# Designing an antibody Fv against an XRE family regulator

The starting design was an antibody Fv set against the helices and adjoining loops of an XRE family transcriptional regulator from Paenibacillaceae. All structures and binding effects here were predicted rather than measured, and may be mistaken.

Target sequence: MLITLQKTLDVEGITKGALAREAKVRPNFVYELCEGKTKRIDLDTLNKLIDTLNEMSGKEYDLSAVLEYKPE

Starting design: VH: QVQLKESGPGILQPSQTLSLTCSFSGFTFKGKSSRISWIRQPSGKGLEWLAHIKGDDVERYNPSLKSRLKISKDTSNNQVFLKITSVDTADTATYYCVQGRLDYWGQGTSVTVSS VL: DIVLTQSPGSLAVSLGQRATISCRASESVIRYDLDTLHWYQQKPGQPPKLLIYRASFRQSGIPDRFSGSGSRTDFTLTINPVEADDVATYYCQQDAKIPYTFGAGTKLEIK

Antibody residues carry HC (heavy chain) or LC (light chain) and are numbered sequentially along each chain. Residues without a prefix belong to the target.

The HC met an acidic helix and the loop after it. HC Lys32 and HC Ser33 rested on Asp51 and Asn54, HC Ser34 and HC Gln99 hydrogen-bonded to Glu60, and HC Arg101 engaged the backbone from Glu55 to Ser57. CDR-L1 covered Ile14, Arg21, Glu22, Glu55 and Met56, while CDR-L2 lay over Glu12 and Gly13. This design was the first to serve as the current lead.

## 1. HC Gly31 to Tyr

In this binder, HC Gly31 to Tyr greatly boosted predicted binding. The glycine, in CDR-H1, had no lasting contact, whereas the tyrosine packed against Glu60 in the target's loop. A broad ring can cover the aliphatic part of a glutamate, which may explain the gain. Hydrogen bonds from HC Gln99 to Glu60 and from LC Arg54 to the Ser57 backbone were lost. This mutant became the current lead.

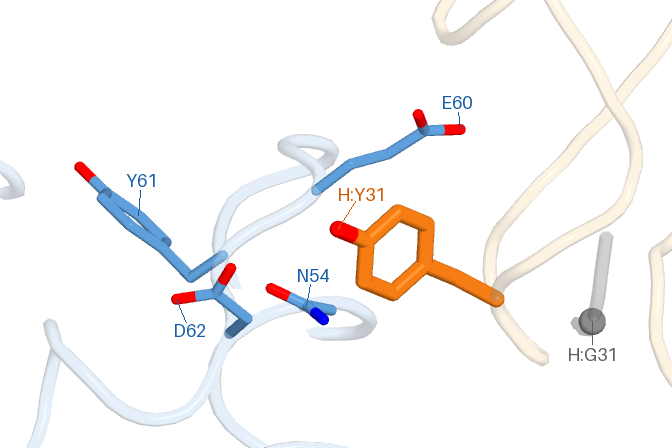
HC Gly31 to Tyr near Asn54, Glu60, Tyr61 and Asp62, with the old side chain gray, the new one orange and target residues blue. Each close-up shows one of several predicted models, with close polar atoms joined by dashes; the description keeps to bonds found in a majority of the models.

## 2. HC Tyr31 to Leu

As a variant of the current lead, HC Tyr31 to Leu was predicted to be a far weaker binder. Where tyrosine had packed on Glu60, leucine left the complex without a reliable pose. Hydrophobicity alone apparently could not replace the flat ring, and the tyrosine stayed.

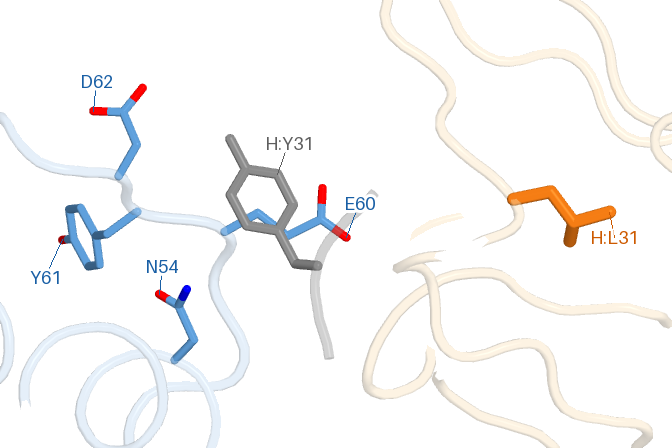
HC Tyr31 to Leu, laid onto the earlier pose, with Asn54, Glu60, Tyr61 and Asp62.

## 3. HC Phe27 to Gln

With HC Phe27 to Gln, predicted binding was essentially unaffected. This CDR-H1 phenylalanine only grazed Glu60, and glutamine made no persistent contact, so there was probably little to lose. The mutation was not kept.

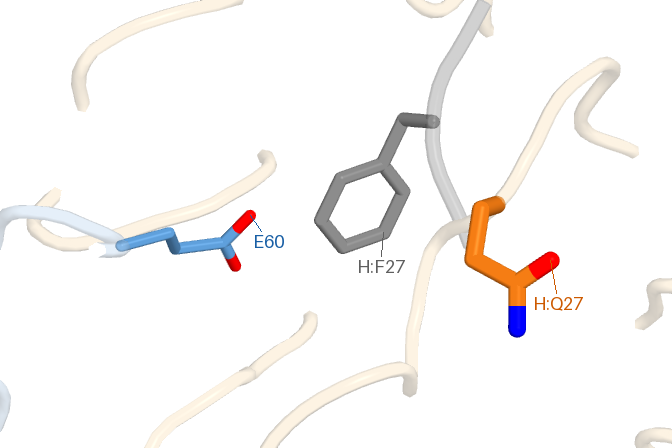
HC Phe27 to Gln beside Glu60.

## 4. HC Tyr31 to Glu

Relative to the current lead, HC Tyr31 to Glu sharply weakened the modelled association. No trustworthy pose emerged. The mutation removed the ring from Glu60 and put a negative charge near both Glu60 and Asp62, so repulsion may have compounded the lost packing. It was discarded.

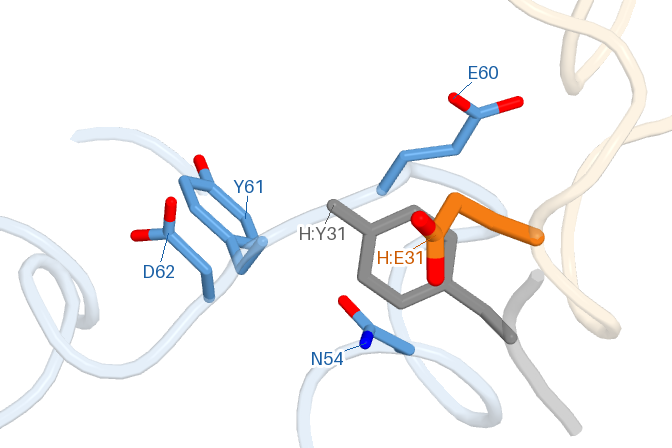
HC Tyr31 to Glu with Asn54, Glu60, Tyr61 and Asp62.

## 5. HC Tyr31 to Asn

The HC Tyr31 to Asn mutant was predicted to bind worse and was dropped. Asparagine merely brushed Asn54, Glu60 and Tyr61, although LC Arg54 regained its bond to the Ser57 backbone. A small neutral amide seemed less disruptive than leucine or glutamate, but too short to reproduce the ring's packing.

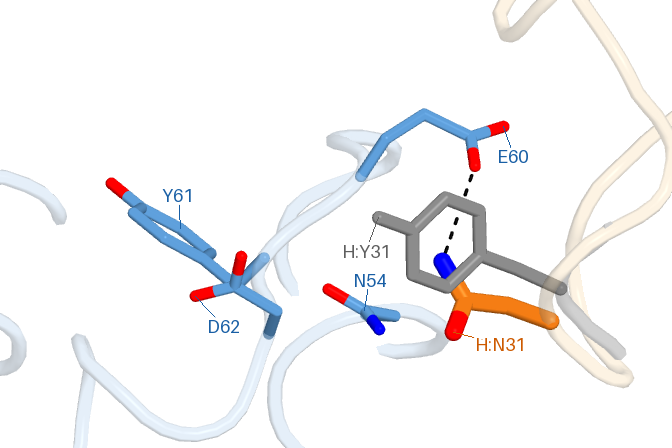
HC Tyr31 to Asn among Asn54, Glu60, Tyr61 and Asp62.

## 6. LC Tyr53 to Asn

In this binder, LC Tyr53 to Asn left predicted binding about the same. The framework tyrosine had packed on and hydrogen-bonded to Lys59. Asparagine instead bonded to the backbone of Val11 and Glu12, and the pose shifted.

HC Thr28 and the HC Phe29 backbone gained hydrogen bonds to Glu60, while salt bridges were lost from HC Lys32 to Asp51 and from HC Lys54 and LC Arg31 to Glu55. These changes may have cancelled out. The current lead stood.

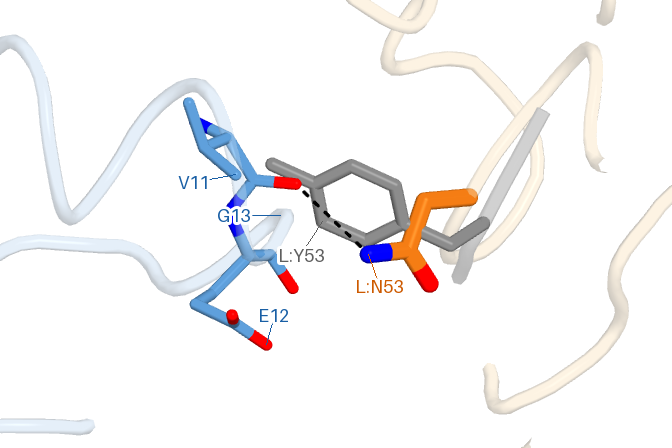
LC Tyr53 to Asn with Val11, Glu12 and Gly13, the old binder laid onto the new pose.

## 7. HC Tyr31 to Gly and HC Lys54 to Arg

The mutant combining HC Tyr31 to Gly with HC Lys54 to Arg was a far weaker binder in the prediction. Previously the tyrosine had covered Glu60 and the CDR-H2 lysine had paired with Glu55; now no dependable pose was found. Undoing the first mutation could account for much of the drop, so the arginine could not be judged separately. Neither was kept.

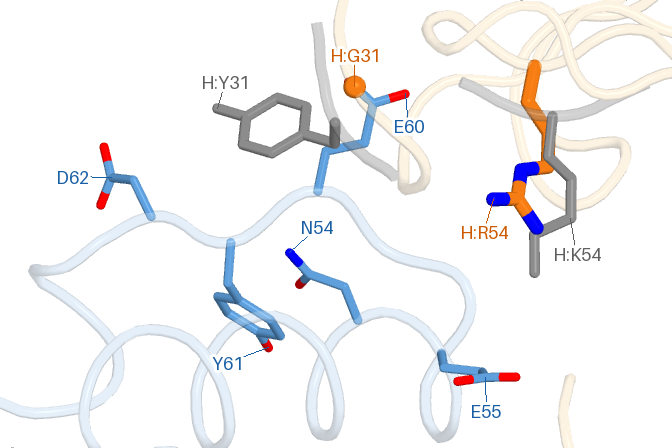
HC Tyr31 to Gly and HC Lys54 to Arg with Asn54, Glu55, Glu60, Tyr61 and Asp62.

## 8. LC Phe57 to Leu

For LC Phe57 to Leu, computed binding held steady. Both side chains packed on Glu12 from CDR-L2, and LC Arg54 recovered its bond to the Ser57 backbone. This contact apparently did not require an aromatic ring. The current lead kept its phenylalanine.

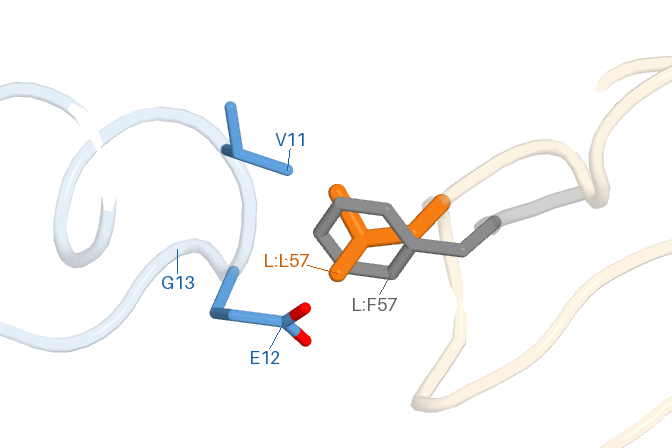
LC Phe57 to Leu near Val11, Glu12 and Gly13.

## 9. LC Arg31 to Lys and LC Thr36 to Met

Relative to the current lead, LC Arg31 to Lys with LC Thr36 to Met strengthened the predicted association. Within CDR-L1, the lysine gave up the arginine's salt bridge to Glu55, and methionine lightly touched Met56 where threonine had made no regular contact. HC Arg101 and LC Arg54 gained backbone hydrogen bonds to Met56 and Ser57, respectively.

The Fv may have seated better on the end of this helix, but the contacts did not clearly explain the gain, and neither mutation was tested alone. Both were carried forward in the new current lead.

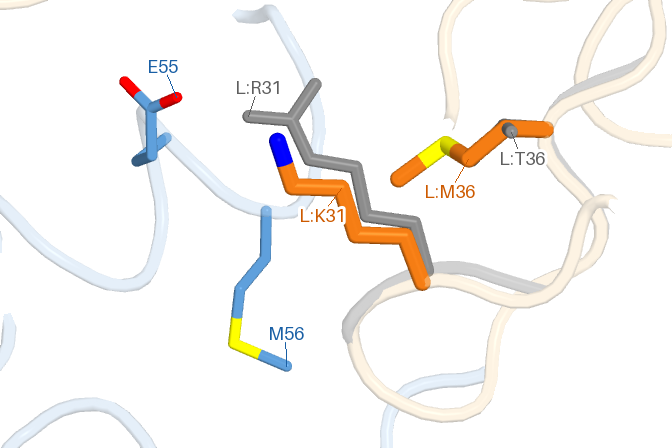
LC Arg31 to Lys and LC Thr36 to Met beside Glu55 and Met56.

## 10. HC Arg101 to Tyr and LC Asp95 to Thr

The mutant with HC Arg101 to Tyr and LC Asp95 to Thr showed no real gain or loss in predicted binding. The CDR-H3 arginine had bonded to the backbone of Glu55, Met56 and Ser57. Tyrosine bonded to the backbone and side chain of Glu55 and packed on Gly58, plausibly an even trade. LC position 95, in CDR-L3, had no sustained contact either way. Neither mutation was adopted.

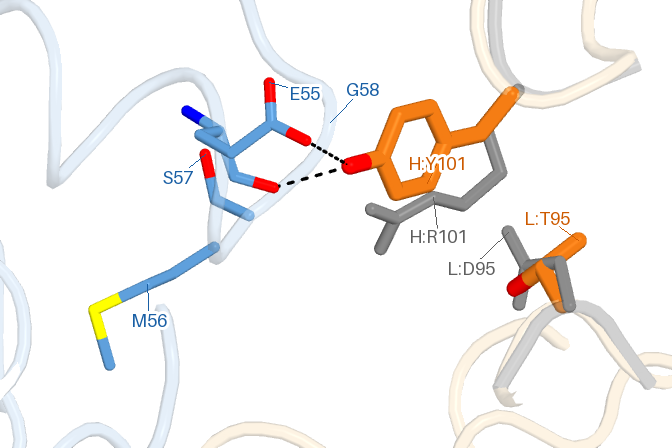
HC Arg101 to Tyr and LC Asp95 to Thr, with Glu55, Met56, Ser57 and Gly58.

## 11. LC Asp33 to Lys and LC Leu34 to Ser

In this binder, LC Asp33 to Lys with LC Leu34 to Ser severely reduced predicted binding. The aspartate had packed on Ala18 and formed a salt bridge with Arg21, residues that the lysine scarcely reached. Serine lost the leucine's packing on Ile14 and Met56. The HC Lys30 bridge to Asp62 and the LC Arg54 bond to Ser57 also disappeared.

Facing Arg21 with a like charge and uncovering a hydrophobic patch could each have hurt. The pair was rejected.

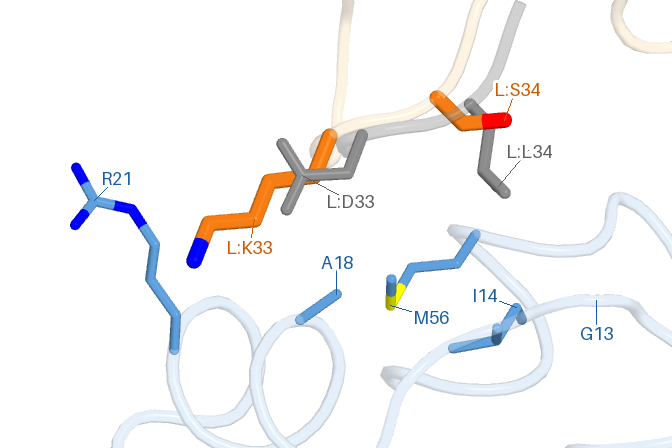
LC Asp33 to Lys and LC Leu34 to Ser with Gly13, Ile14, Ala18, Arg21 and Met56.

## 12. HC Ser33 to Asp and HC Arg101 to Gln

As a variant of the current lead, HC Ser33 to Asp with HC Arg101 to Gln was expected to bind much more weakly. The CDR-H1 aspartate kept the serine's contact with Asn54 but also pressed against Glu55. Glutamine retained only the Met56 bond of the arginine's backbone network, and packed on Ser57.

Despite new contacts with Val11, Gly13 and Glu60, HC Lys30, HC Lys32 and HC Lys54 lost their salt bridges. Both mutations made the binder more negative against an acidic surface, a likely shared cause. Neither went forward.

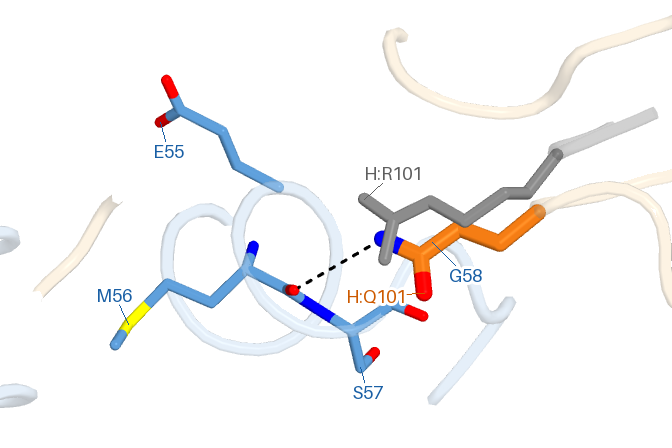
HC Arg101 to Gln with Glu55, Met56, Ser57 and Gly58.

## 13. HC Tyr31 to Arg and HC Arg35 to Phe

With HC Tyr31 to Arg and HC Arg35 to Phe, modelled binding suffered badly. The new arginine still packed on Glu60 and added a bond to the Tyr61 backbone. Phenylalanine, also in CDR-H1, gave up a salt bridge to Glu55 and only skimmed Gly58.

Contacts with Val11, Gly13 and Glu60 appeared elsewhere, but the bridges to Asp51 and Asp62 and the HC Arg101 bond to Met56 were lost. Either the missing tyrosine or the bulky phenylalanine may have unsettled the loop. The current lead remained.

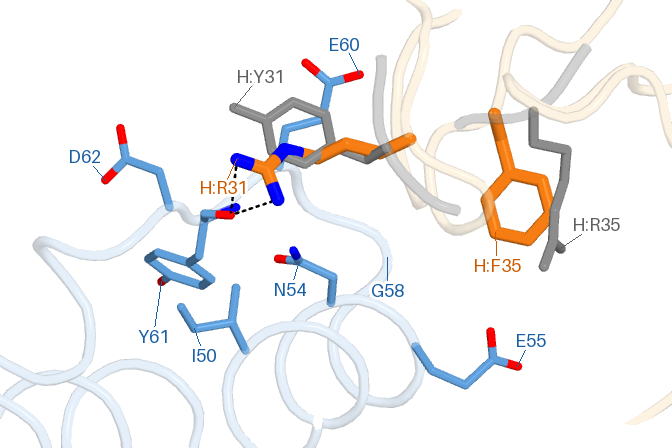
HC Tyr31 to Arg and HC Arg35 to Phe with Asn54, Glu55, Gly58, Glu60, Tyr61 and Asp62.

## 14. HC Arg101 to Tyr

Relative to the current lead, HC Arg101 to Tyr alone hardly altered the predicted association. Tyrosine again replaced the arginine's backbone network with bonds to Glu55, and packed on Glu55 and Gly58. HC Ser34 and LC Tyr32 lost hydrogen bonds to Glu60 and Glu55, and LC Leu34 came off Met56. A positive charge was evidently not essential here, but the arginine stayed.

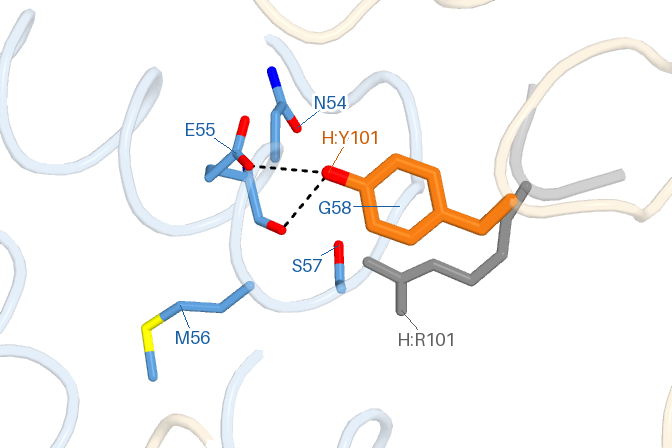
HC Arg101 to Tyr with Asn54, Glu55, Met56, Ser57 and Gly58.

## 15. HC Ser33 to Ala and HC Arg35 to Val

The mutant with HC Ser33 to Ala and HC Arg35 to Val came out level in predicted binding and was not retained. Alanine packed on Asn54 as serine had, while valine lost the arginine's bridge to Glu55. That bridge seemed dispensable, perhaps because Glu55 had other partners, so its loss alone probably did not explain mutant 13.

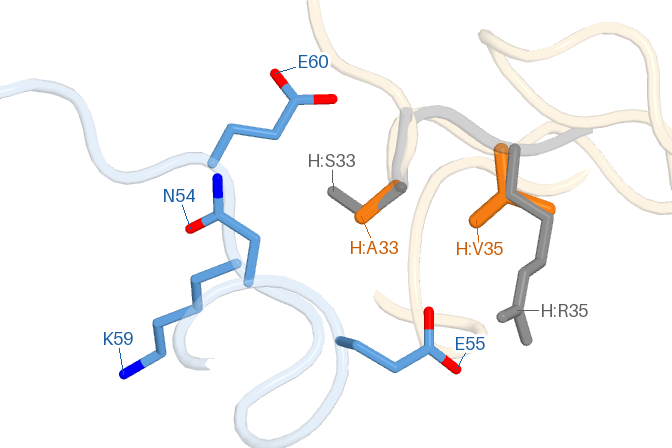
HC Ser33 to Ala and HC Arg35 to Val with Asn54, Glu55, Lys59 and Glu60.

## The best design

Mutant 9 was the best overall, carrying HC Gly31 to Tyr, LC Arg31 to Lys and LC Thr36 to Met. It was predicted to bind far better than the starting design, with moderate confidence in the modelled interface.

Final design: VH: QVQLKESGPGILQPSQTLSLTCSFSGFTFKYKSSRISWIRQPSGKGLEWLAHIKGDDVERYNPSLKSRLKISKDTSNNQVFLKITSVDTADTATYYCVQGRLDYWGQGTSVTVSS VL: DIVLTQSPGSLAVSLGQRATISCRASESVIKYDLDMLHWYQQKPGQPPKLLIYRASFRQSGIPDRFSGSGSRTDFTLTINPVEADDVATYYCQQDAKIPYTFGAGTKLEIK

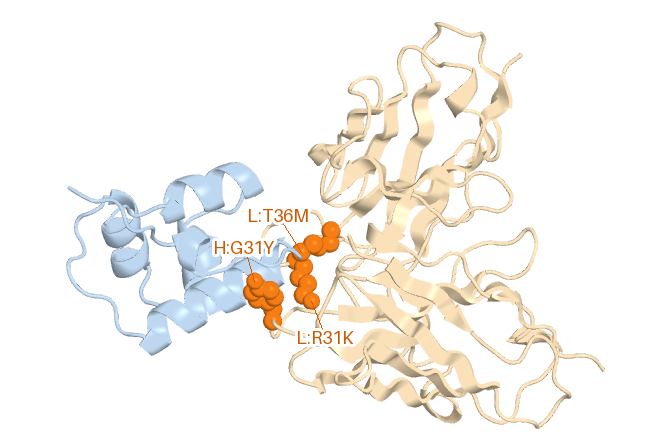
The whole final complex, with the target pale blue, the binder pale orange and side chains that differ from the start as orange spheres.

## What this target wants from a binder

The predictions most clearly favored tyrosine at HC position 31, packed on Glu60. Glycine, leucine, glutamate and asparagine all fared worse, as did arginine within a double mutant.

They also favored basic residues facing the acidic surface, with HC Lys30 at Asp62, HC Lys32 at Asp51 and HC Lys54 at Glu55, although not every salt bridge was needed. HC position 101 suited a long hydrogen-bond donor, arginine or tyrosine, at the helix end, and HC position 33 suited a small neutral residue against Asn54.

On the LC, the favored arrangement had acidic LC Asp33 opposite Arg21, hydrophobic LC Leu34 on Ile14 and Met56, and LC Lys31 together with LC Met36. LC Tyr32 at Glu55 and LC Arg54 at Glu12 also carried contacts but were never varied. HC position 27 and LC positions 53 and 57 tolerated the substitutions tried.

The predictions argued against losing the ring at HC position 31, adding negative charge near Glu55 or Glu60, and stripping CDR-L1 of its aspartate and leucine pair.